Mutating a minibinder against a YbjN domain-containing protein

The target is a YbjN domain-containing protein from unclassified Deltaproteobacteria.

Target sequence: MFANAKLRTFLNNIAPMRGWPMREDTGGAYVLEIPLQTGRSQVVHVTPARDPDNVEIVFFWSTACPINFIADPWALLQENVQLSHASYAIKDGNAIVLTSRLTEHLNIDELTRVLFYVGKYADELEQRLMGPAYDAN

Starting binder sequence: GLSLIDVDRDPEDDGVTVNVYVDEGDEEIDEALIFLIALDENDSEVGYEEREVPKAELPSIDYKALAREFREENRQ

Co-folded model of the target and the binder:
Amino acid sequence: MFANAKLRTFLNNIAPMRGWPMREDTGGAYVLEIPLQTGRSQVVHVTPARDPDNVEIVFFWSTACPINFIADPWALLQENVQLSHASYAIKDGNAIVLTSRLTEHLNIDELTRVLFYVGKYADELEQRLMGPAYDAN
Amino acid sequence: GLSLIDVDRDPEDDGVTVNVYVDEGDEEIDEALIFLIALDENDSEVGYEEREVPKAELPSIDYKALAREFREENRQ
């Protein structure tokens, strides 16, 4: 009865309230498009999971770019100490922005903030790392 | 296994959202979940509650009165 009901309820309130398109993926994950002040949008994934003690958590993540655009991965790792709400990571050949939260501790404001910053950081990293490549033409 | 069906009760006038979940596929589960969320004028959360109620009580619930009472309890 309780599996992910709180998360679903909160996302169903946030997405229409903010005008953030949302869909549910196979496997019970959610995909949102987060509009940014730049006029771009960033896709943010919301994936229910469990921690090693079997407590319900939620991963929030967004893809920034392929890893071949990363000149110095150690610099990104060092930058993580300066980020709020999320961190850079590498997954499946991509640089991503990733964080997790206890489902029990979520509230509307926290969830809205996490979704926004995960999208914002991923977009900014993408622009920083890929922008020179586009400008070369 | 369990199935969740979202039964949305949204009393739009009070800034309170009421969401009701029932498991229509499992008759052994005789309870429903009611989520109450109160937002202020900036869409910030000022109140939150989960309640388990018997499914048999759902038709007798005055959701508009419930939302109004919850709003009063969370008045800022």

All structures and binding outcomes here are computed rather than measured, and they may be mistaken.

The first candidate changes the binder's I to S at position 37 and E to L at position 52. I37 rests against target F10, while E52 has no steady contact. The variant is predicted to perform far worse than the starting design, which remains the reference, the best design so far. It cannot be placed reliably on the target, perhaps because serine is too small and polar to cover F10.

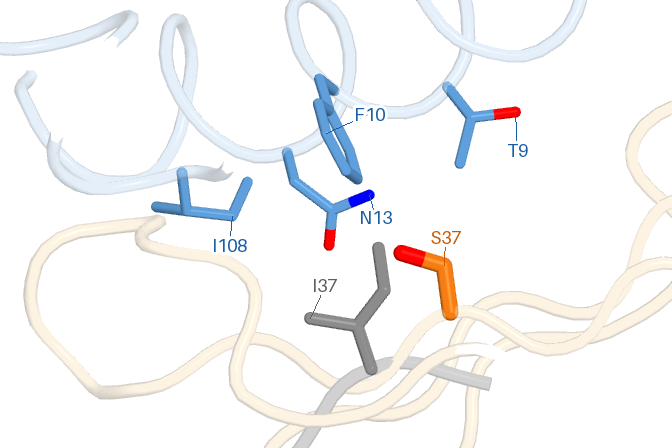
I to S at position 37, overlaid on the earlier pose near target T9, F10, N13 and I108, with the old side chain gray, the new orange and target residues blue. Here and below, any dashes link polar atoms that lie close in one sampled model; the text goes by what most predictions agree on, which may be fewer bonds.

Next come N to I at position 19 and A to E at position 32. N19 touches target T9 and hydrogen-bonds to target N13; A32 has no regular partner. The predicted hold is far looser, and no dependable pose emerges. Isoleucine cannot supply that side-chain hydrogen bond, although either mutation could be responsible.

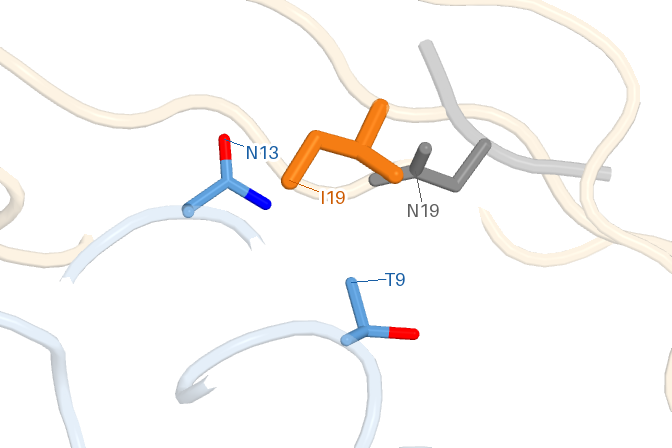
N to I at position 19, overlaid on the earlier pose near target T9 and N13.

Another candidate combines I to L at position 29 with E to Y at position 45, both in loops. I29 touches target M1, while E45 lies against target N107 and I108 and hydrogen-bonds to I108's backbone and, through its own backbone, to target D109. Modelling suggests much poorer binding. The placement is uncertain, but tyrosine may be too bulky to replace glutamate.

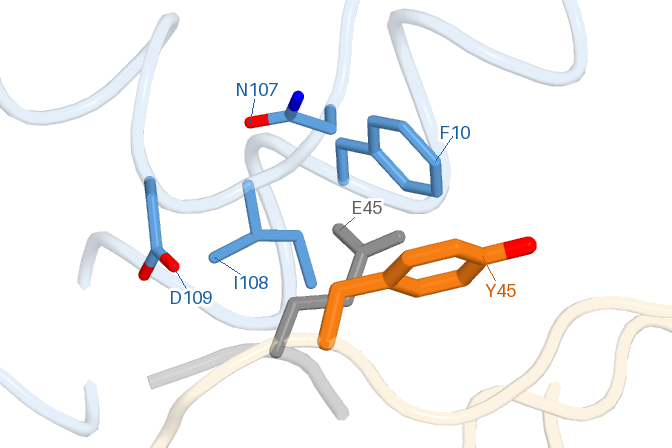
E to Y at position 45, with target F10, N107, I108 and D109.

S to R at position 44 accompanies E to I at position 45. S44 only grazes target D109, beside E45's hydrogen bonds. This binder is expected to bind less avidly. Its contacts are unresolved, though isoleucine's side chain cannot accept a hydrogen bond from the target backbone.

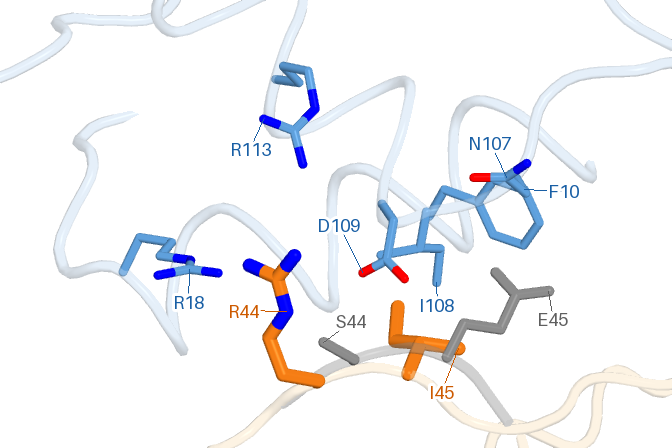
E to I at position 45 and S to R at position 44, near target N107, I108 and D109.

T to I at position 17 and I to V at position 37 alter two strands. T17 hydrogen-bonds to target N13, and I37 meets target F10. The computed effect is unfavorable, with no trustworthy pose. Losing a hydroxyl or shortening a hydrophobic contact could each contribute.

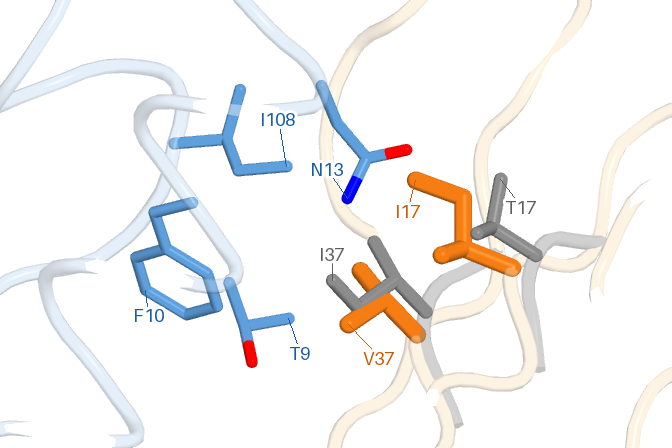
I to V at position 37 and T to I at position 17, near target F10 and N13.

E to N at position 31 replaces a strand residue that just brushes target M1. The variant is predicted to perform about on par with the reference, which is retained. N31 brushes target F2 instead, so probably little is at stake in either contact.

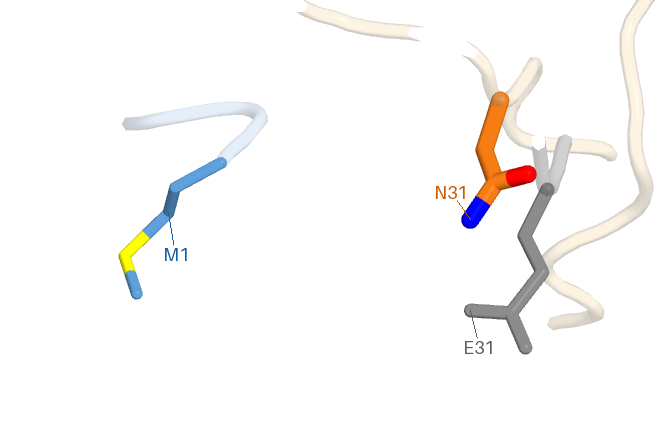
E to N at position 31, near target M1.

Y to F at position 21 removes the hydroxyl from a strand residue that touches target R8 and T9 and hydrogen-bonds to T9. The predicted hold is firmer, and this candidate becomes the reference. F21 lies along the target helix at T9, N12 and N13. Binder D23 gains a salt bridge to target R8, while binder T17 loses its hydrogen bond to target N13. Without the hydroxyl, the ring may be free to settle more favorably.

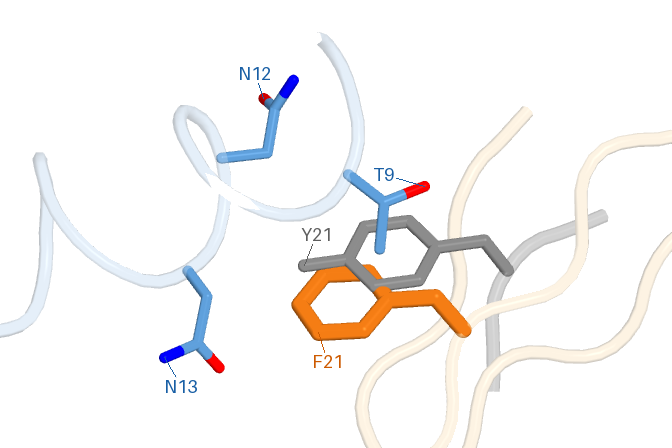
Y to F at position 21, with the old binder overlaid on the new pose near target T9, N12 and N13.

With F21 carried forward, the next mutations are L to S at position 2 and V to I at position 7. L2, in a loop, touches target R8, T9 and N12; V7 has no steady contact. Modelling suggests much better binding, and both mutations enter the reference. S2 still touches target R8 and T9, and hydrogen-bonds to T9 and, through its backbone, to target N12. I7 gains no contact. A small polar residue plausibly suits this polar helix face, but neither mutation is tested alone.

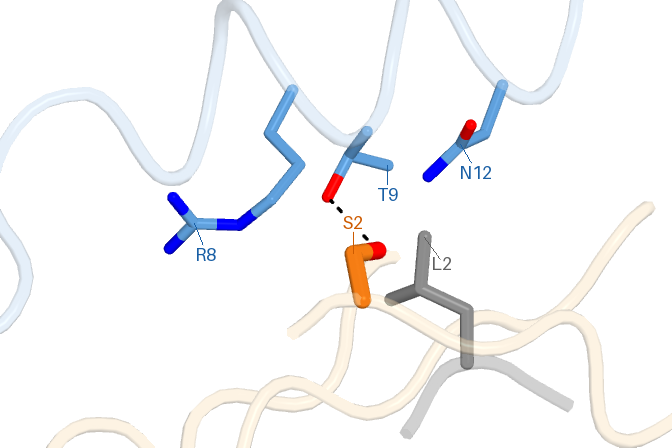
L to S at position 2, with target R8, T9 and N12.

L to R at position 4 comes with D to E at position 23. L4 has no stable partner on the target, and D23 pairs with target R8. The binder is expected to bind far less avidly. E23 keeps the salt bridge and reaches target A5, and R4 grazes target N12, but binder S2 loses its contacts with target R8 and T9, a possible cause.

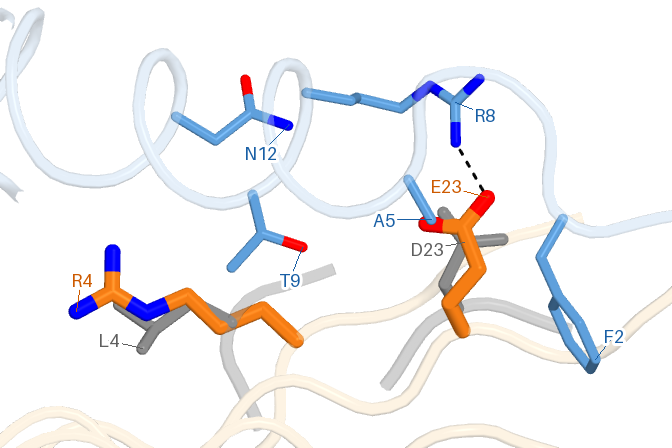
D to E at position 23 and L to R at position 4, near target A5, R8 and N12.

D to L at position 43 changes a loop residue lying against target M17. The computed effect is unfavorable. L43 touches target M17 and R18, yet contacts elsewhere disappear, including binder S2's backbone bond to target N12. Aspartate may better support the loop's shape.

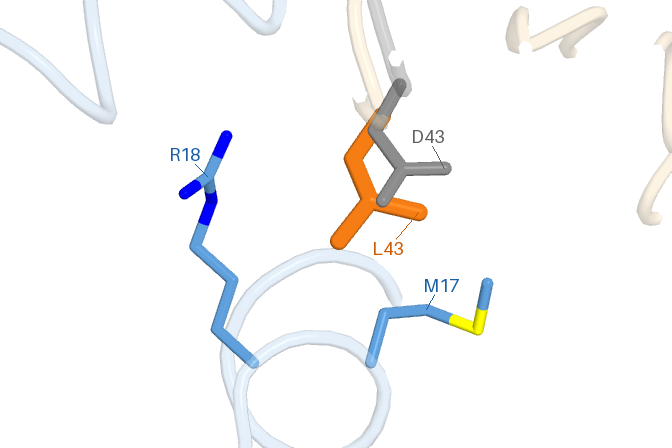
D to L at position 43, with target M17 and R18.

The next candidate has F to L at position 21 and E to K at position 31. F21 covers target T9, N12 and N13, and E31 now leans on target F2. It is predicted to perform far worse than the reference. L21 meets target F2 and A5, K31 meets target M1, and binder S2 leaves target T9. The binder appears to shift, possibly for want of the ring.

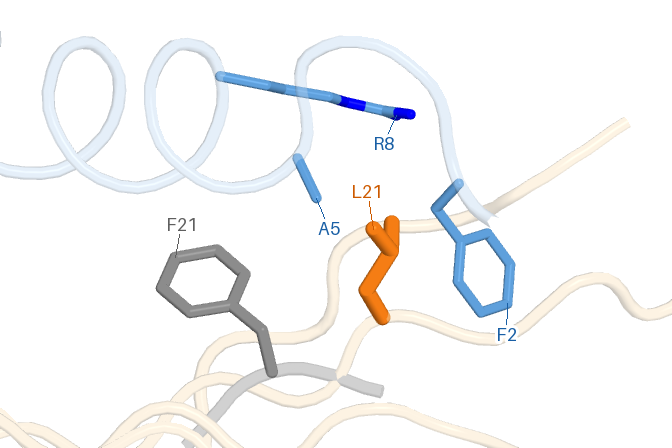
F to L at position 21, with the old binder overlaid on the new pose near target F2, A5 and R8.

L to R at position 4 is then tried alone, at a strand site without steady target contact. The predicted hold is far looser. R4 finds no partner either, but binder S2 loses its hydrogen bonds to target T9 and N12. Leucine may help position the binder's N-terminus, which could also explain the earlier pairing with E23.

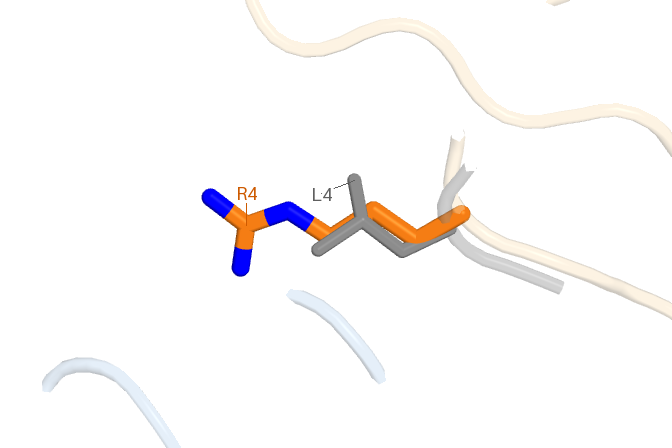
L to R at position 4, with no target residue near enough to draw.

I to L at position 29 also returns alone, where I29 touches target M1 and F2. Modelling suggests essentially unchanged binding, and the reference stands. L29 keeps both contacts, as befits a similar hydrophobic side chain. This points toward Y45 as the trouble in the third candidate.

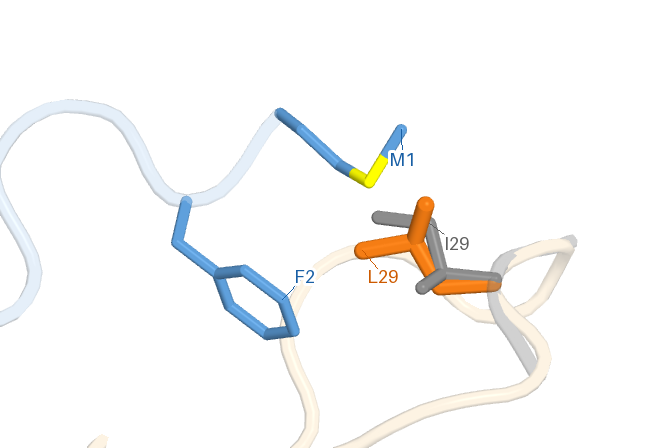
I to L at position 29, with target M1 and F2.

D to N at position 43 and E to D at position 45 alter the loop residues touching target M17 and target N107 to D109, respectively. The binder is expected to bind far less avidly. N43 keeps its contact, and D45 hydrogen-bonds to the target backbone but sits close to the negative target D109. Repulsion may contribute, as may binder S2's lost bond to target N12.

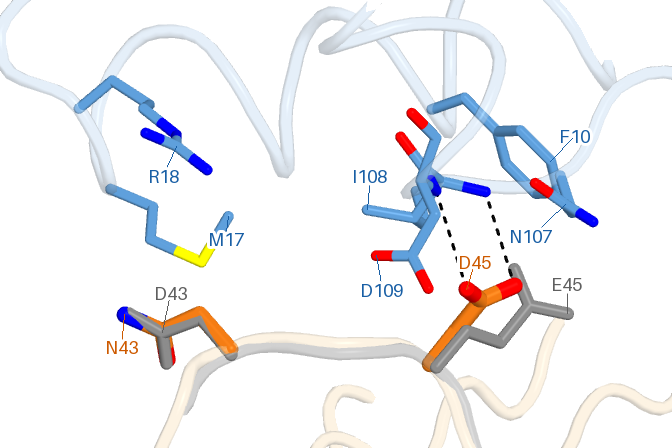
E to D at position 45 and D to N at position 43, near target M17, N107, I108 and D109.

L to R at position 4 is now combined with D to L at position 43. Of the old residues, only D43 steadily touches the target, at M17. The computed effect is strongly unfavorable. L43 again reaches target R18 and other contacts appear, but binder S2 lets go of target R8 and T9. The added contacts apparently cannot offset two individually unfavorable mutations.

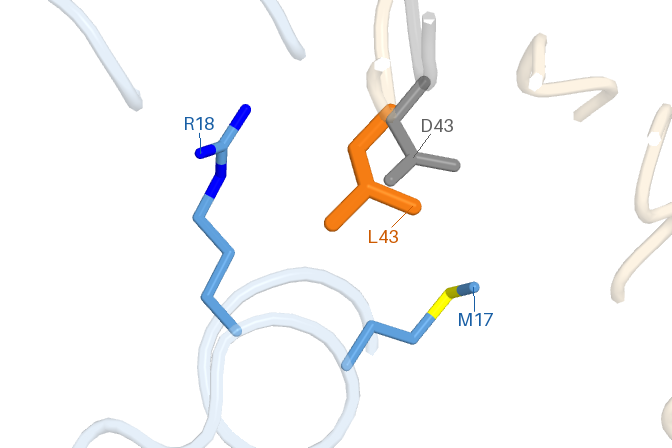
D to L at position 43, beside target M17 and R18.

D to A at position 6 also gets paired with D to L at position 43. D6 has no lasting contact, while D43 meets target M17. The variant is predicted to perform worse than the reference. L43 touches target M17 and R18, and binder I37 loses target N13. The leucine could suffice to explain the decline, leaving alanine's effect unclear.

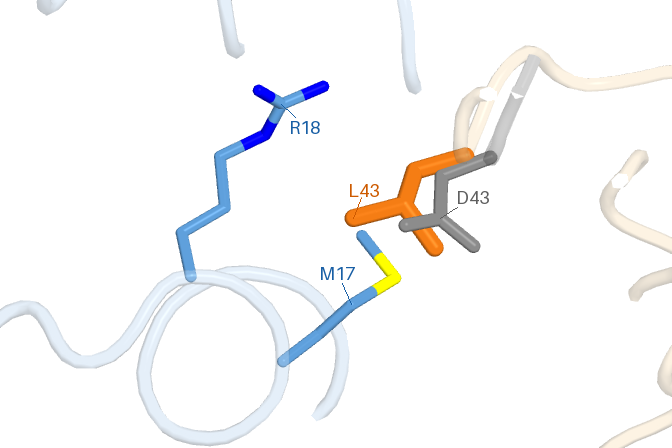
D to L at position 43, near target M17 and R18.

E to A at position 45 trims the residue that engages target N107, I108 and D109. The predicted hold is far looser, and no reliable arrangement is found. This single mutation isolates the glutamate side chain, whose reach and ability to accept a hydrogen bond probably secure the loop.

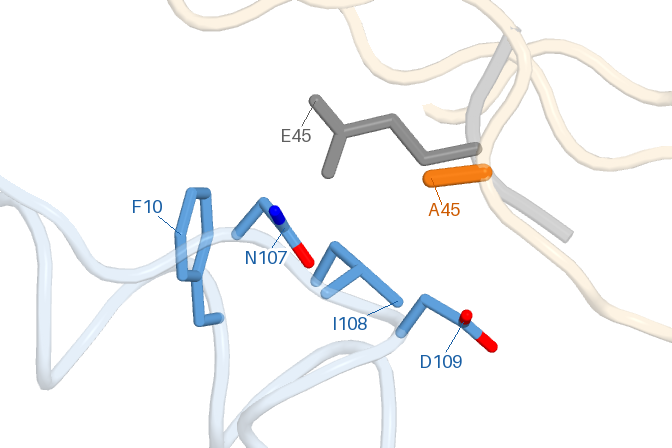
E to A at position 45, with target F10, N107, I108 and D109.

F to E at position 21 comes with I to Y at position 29. F21 lies on target T9, N12 and N13, and I29 on target M1 and F2. Modelling suggests much poorer binding. E21 forms a salt bridge to target R8 and a hydrogen bond to target T9, while binder S2 loses both partners. Y29 retains only target F2. The new polar bonds may displace more useful contacts, though the two mutations' effects cannot be separated.

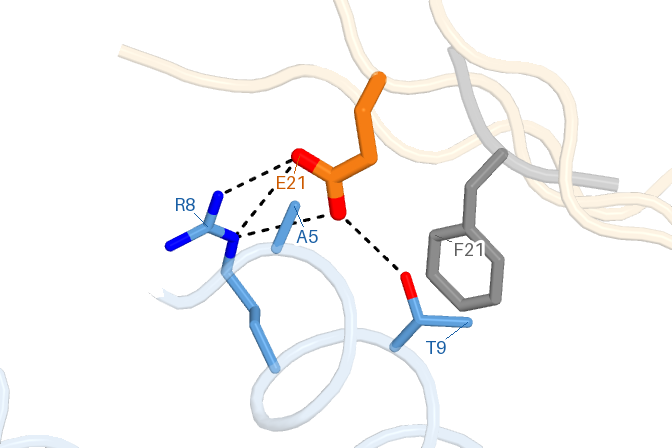
F to E at position 21, with the old binder overlaid on the new pose near target A5, R8 and T9.

A to G at position 32 changes a strand residue that skims target F2. The binder is expected to bind less avidly. G32 skims the same residue, while binder S2 loses target R8 and trades its backbone bond to target N12 for a side-chain one. Local contacts do not explain the result; glycine may make the strand too flexible.

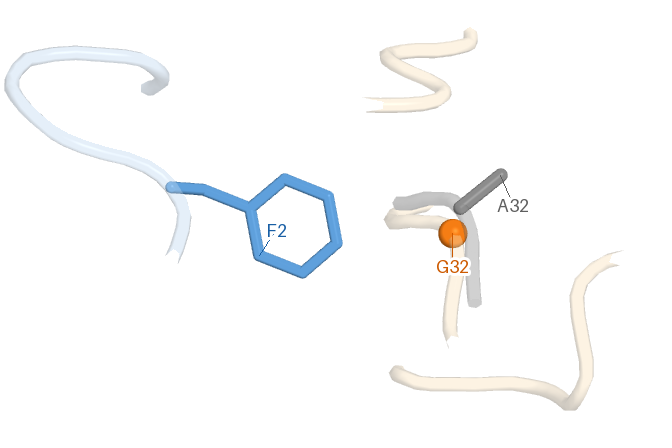
A to G at position 32, near target F2.

The best design overall carries Y to F at position 21, L to S at position 2 and V to I at position 7. It is predicted to bind far better than the start, with a confidently modelled interface.

Final binder sequence: GSSLIDIDRDPEDDGVTVNVFVDEGDEEIDEALIFLIALDENDSEVGYEEREVPKAELPSIDYKALAREFREENRQ

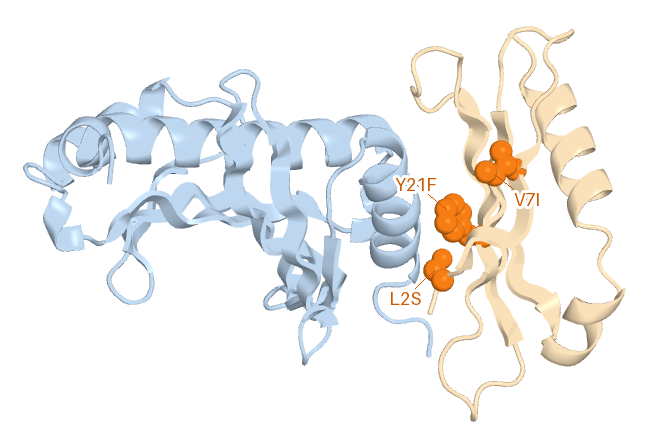
The final complex, with the target pale blue, the binder pale orange and side chains that differ from the start as orange spheres.

Along the target helix from R8 to N13, the predictions favor phenylalanine at binder position 21 amid polar partners: S2 (introduced together with I7) for target T9 and N12, N19 for target N13, and D23 for target R8. They also favor keeping the binder's hydrophobic surface, with I or L at position 29 and L33 at the target's N-terminus, F35 and Y48 around target K6, and I37 and L39 across target F10 and I108, though most of these are not tested singly. In the binder's loop, they prefer aspartate to leucine at position 43 and strongly favor glutamate at position 45, hydrogen-bonded to the backbone of target I108.

The predictions argue against arginine at binder position 4, glycine at position 32, and replacing F21 or E45. They also counsel against adding contacts at the expense of the hydrogen bonds made by binder S2, which are repeatedly lost in candidates computed to bind more weakly.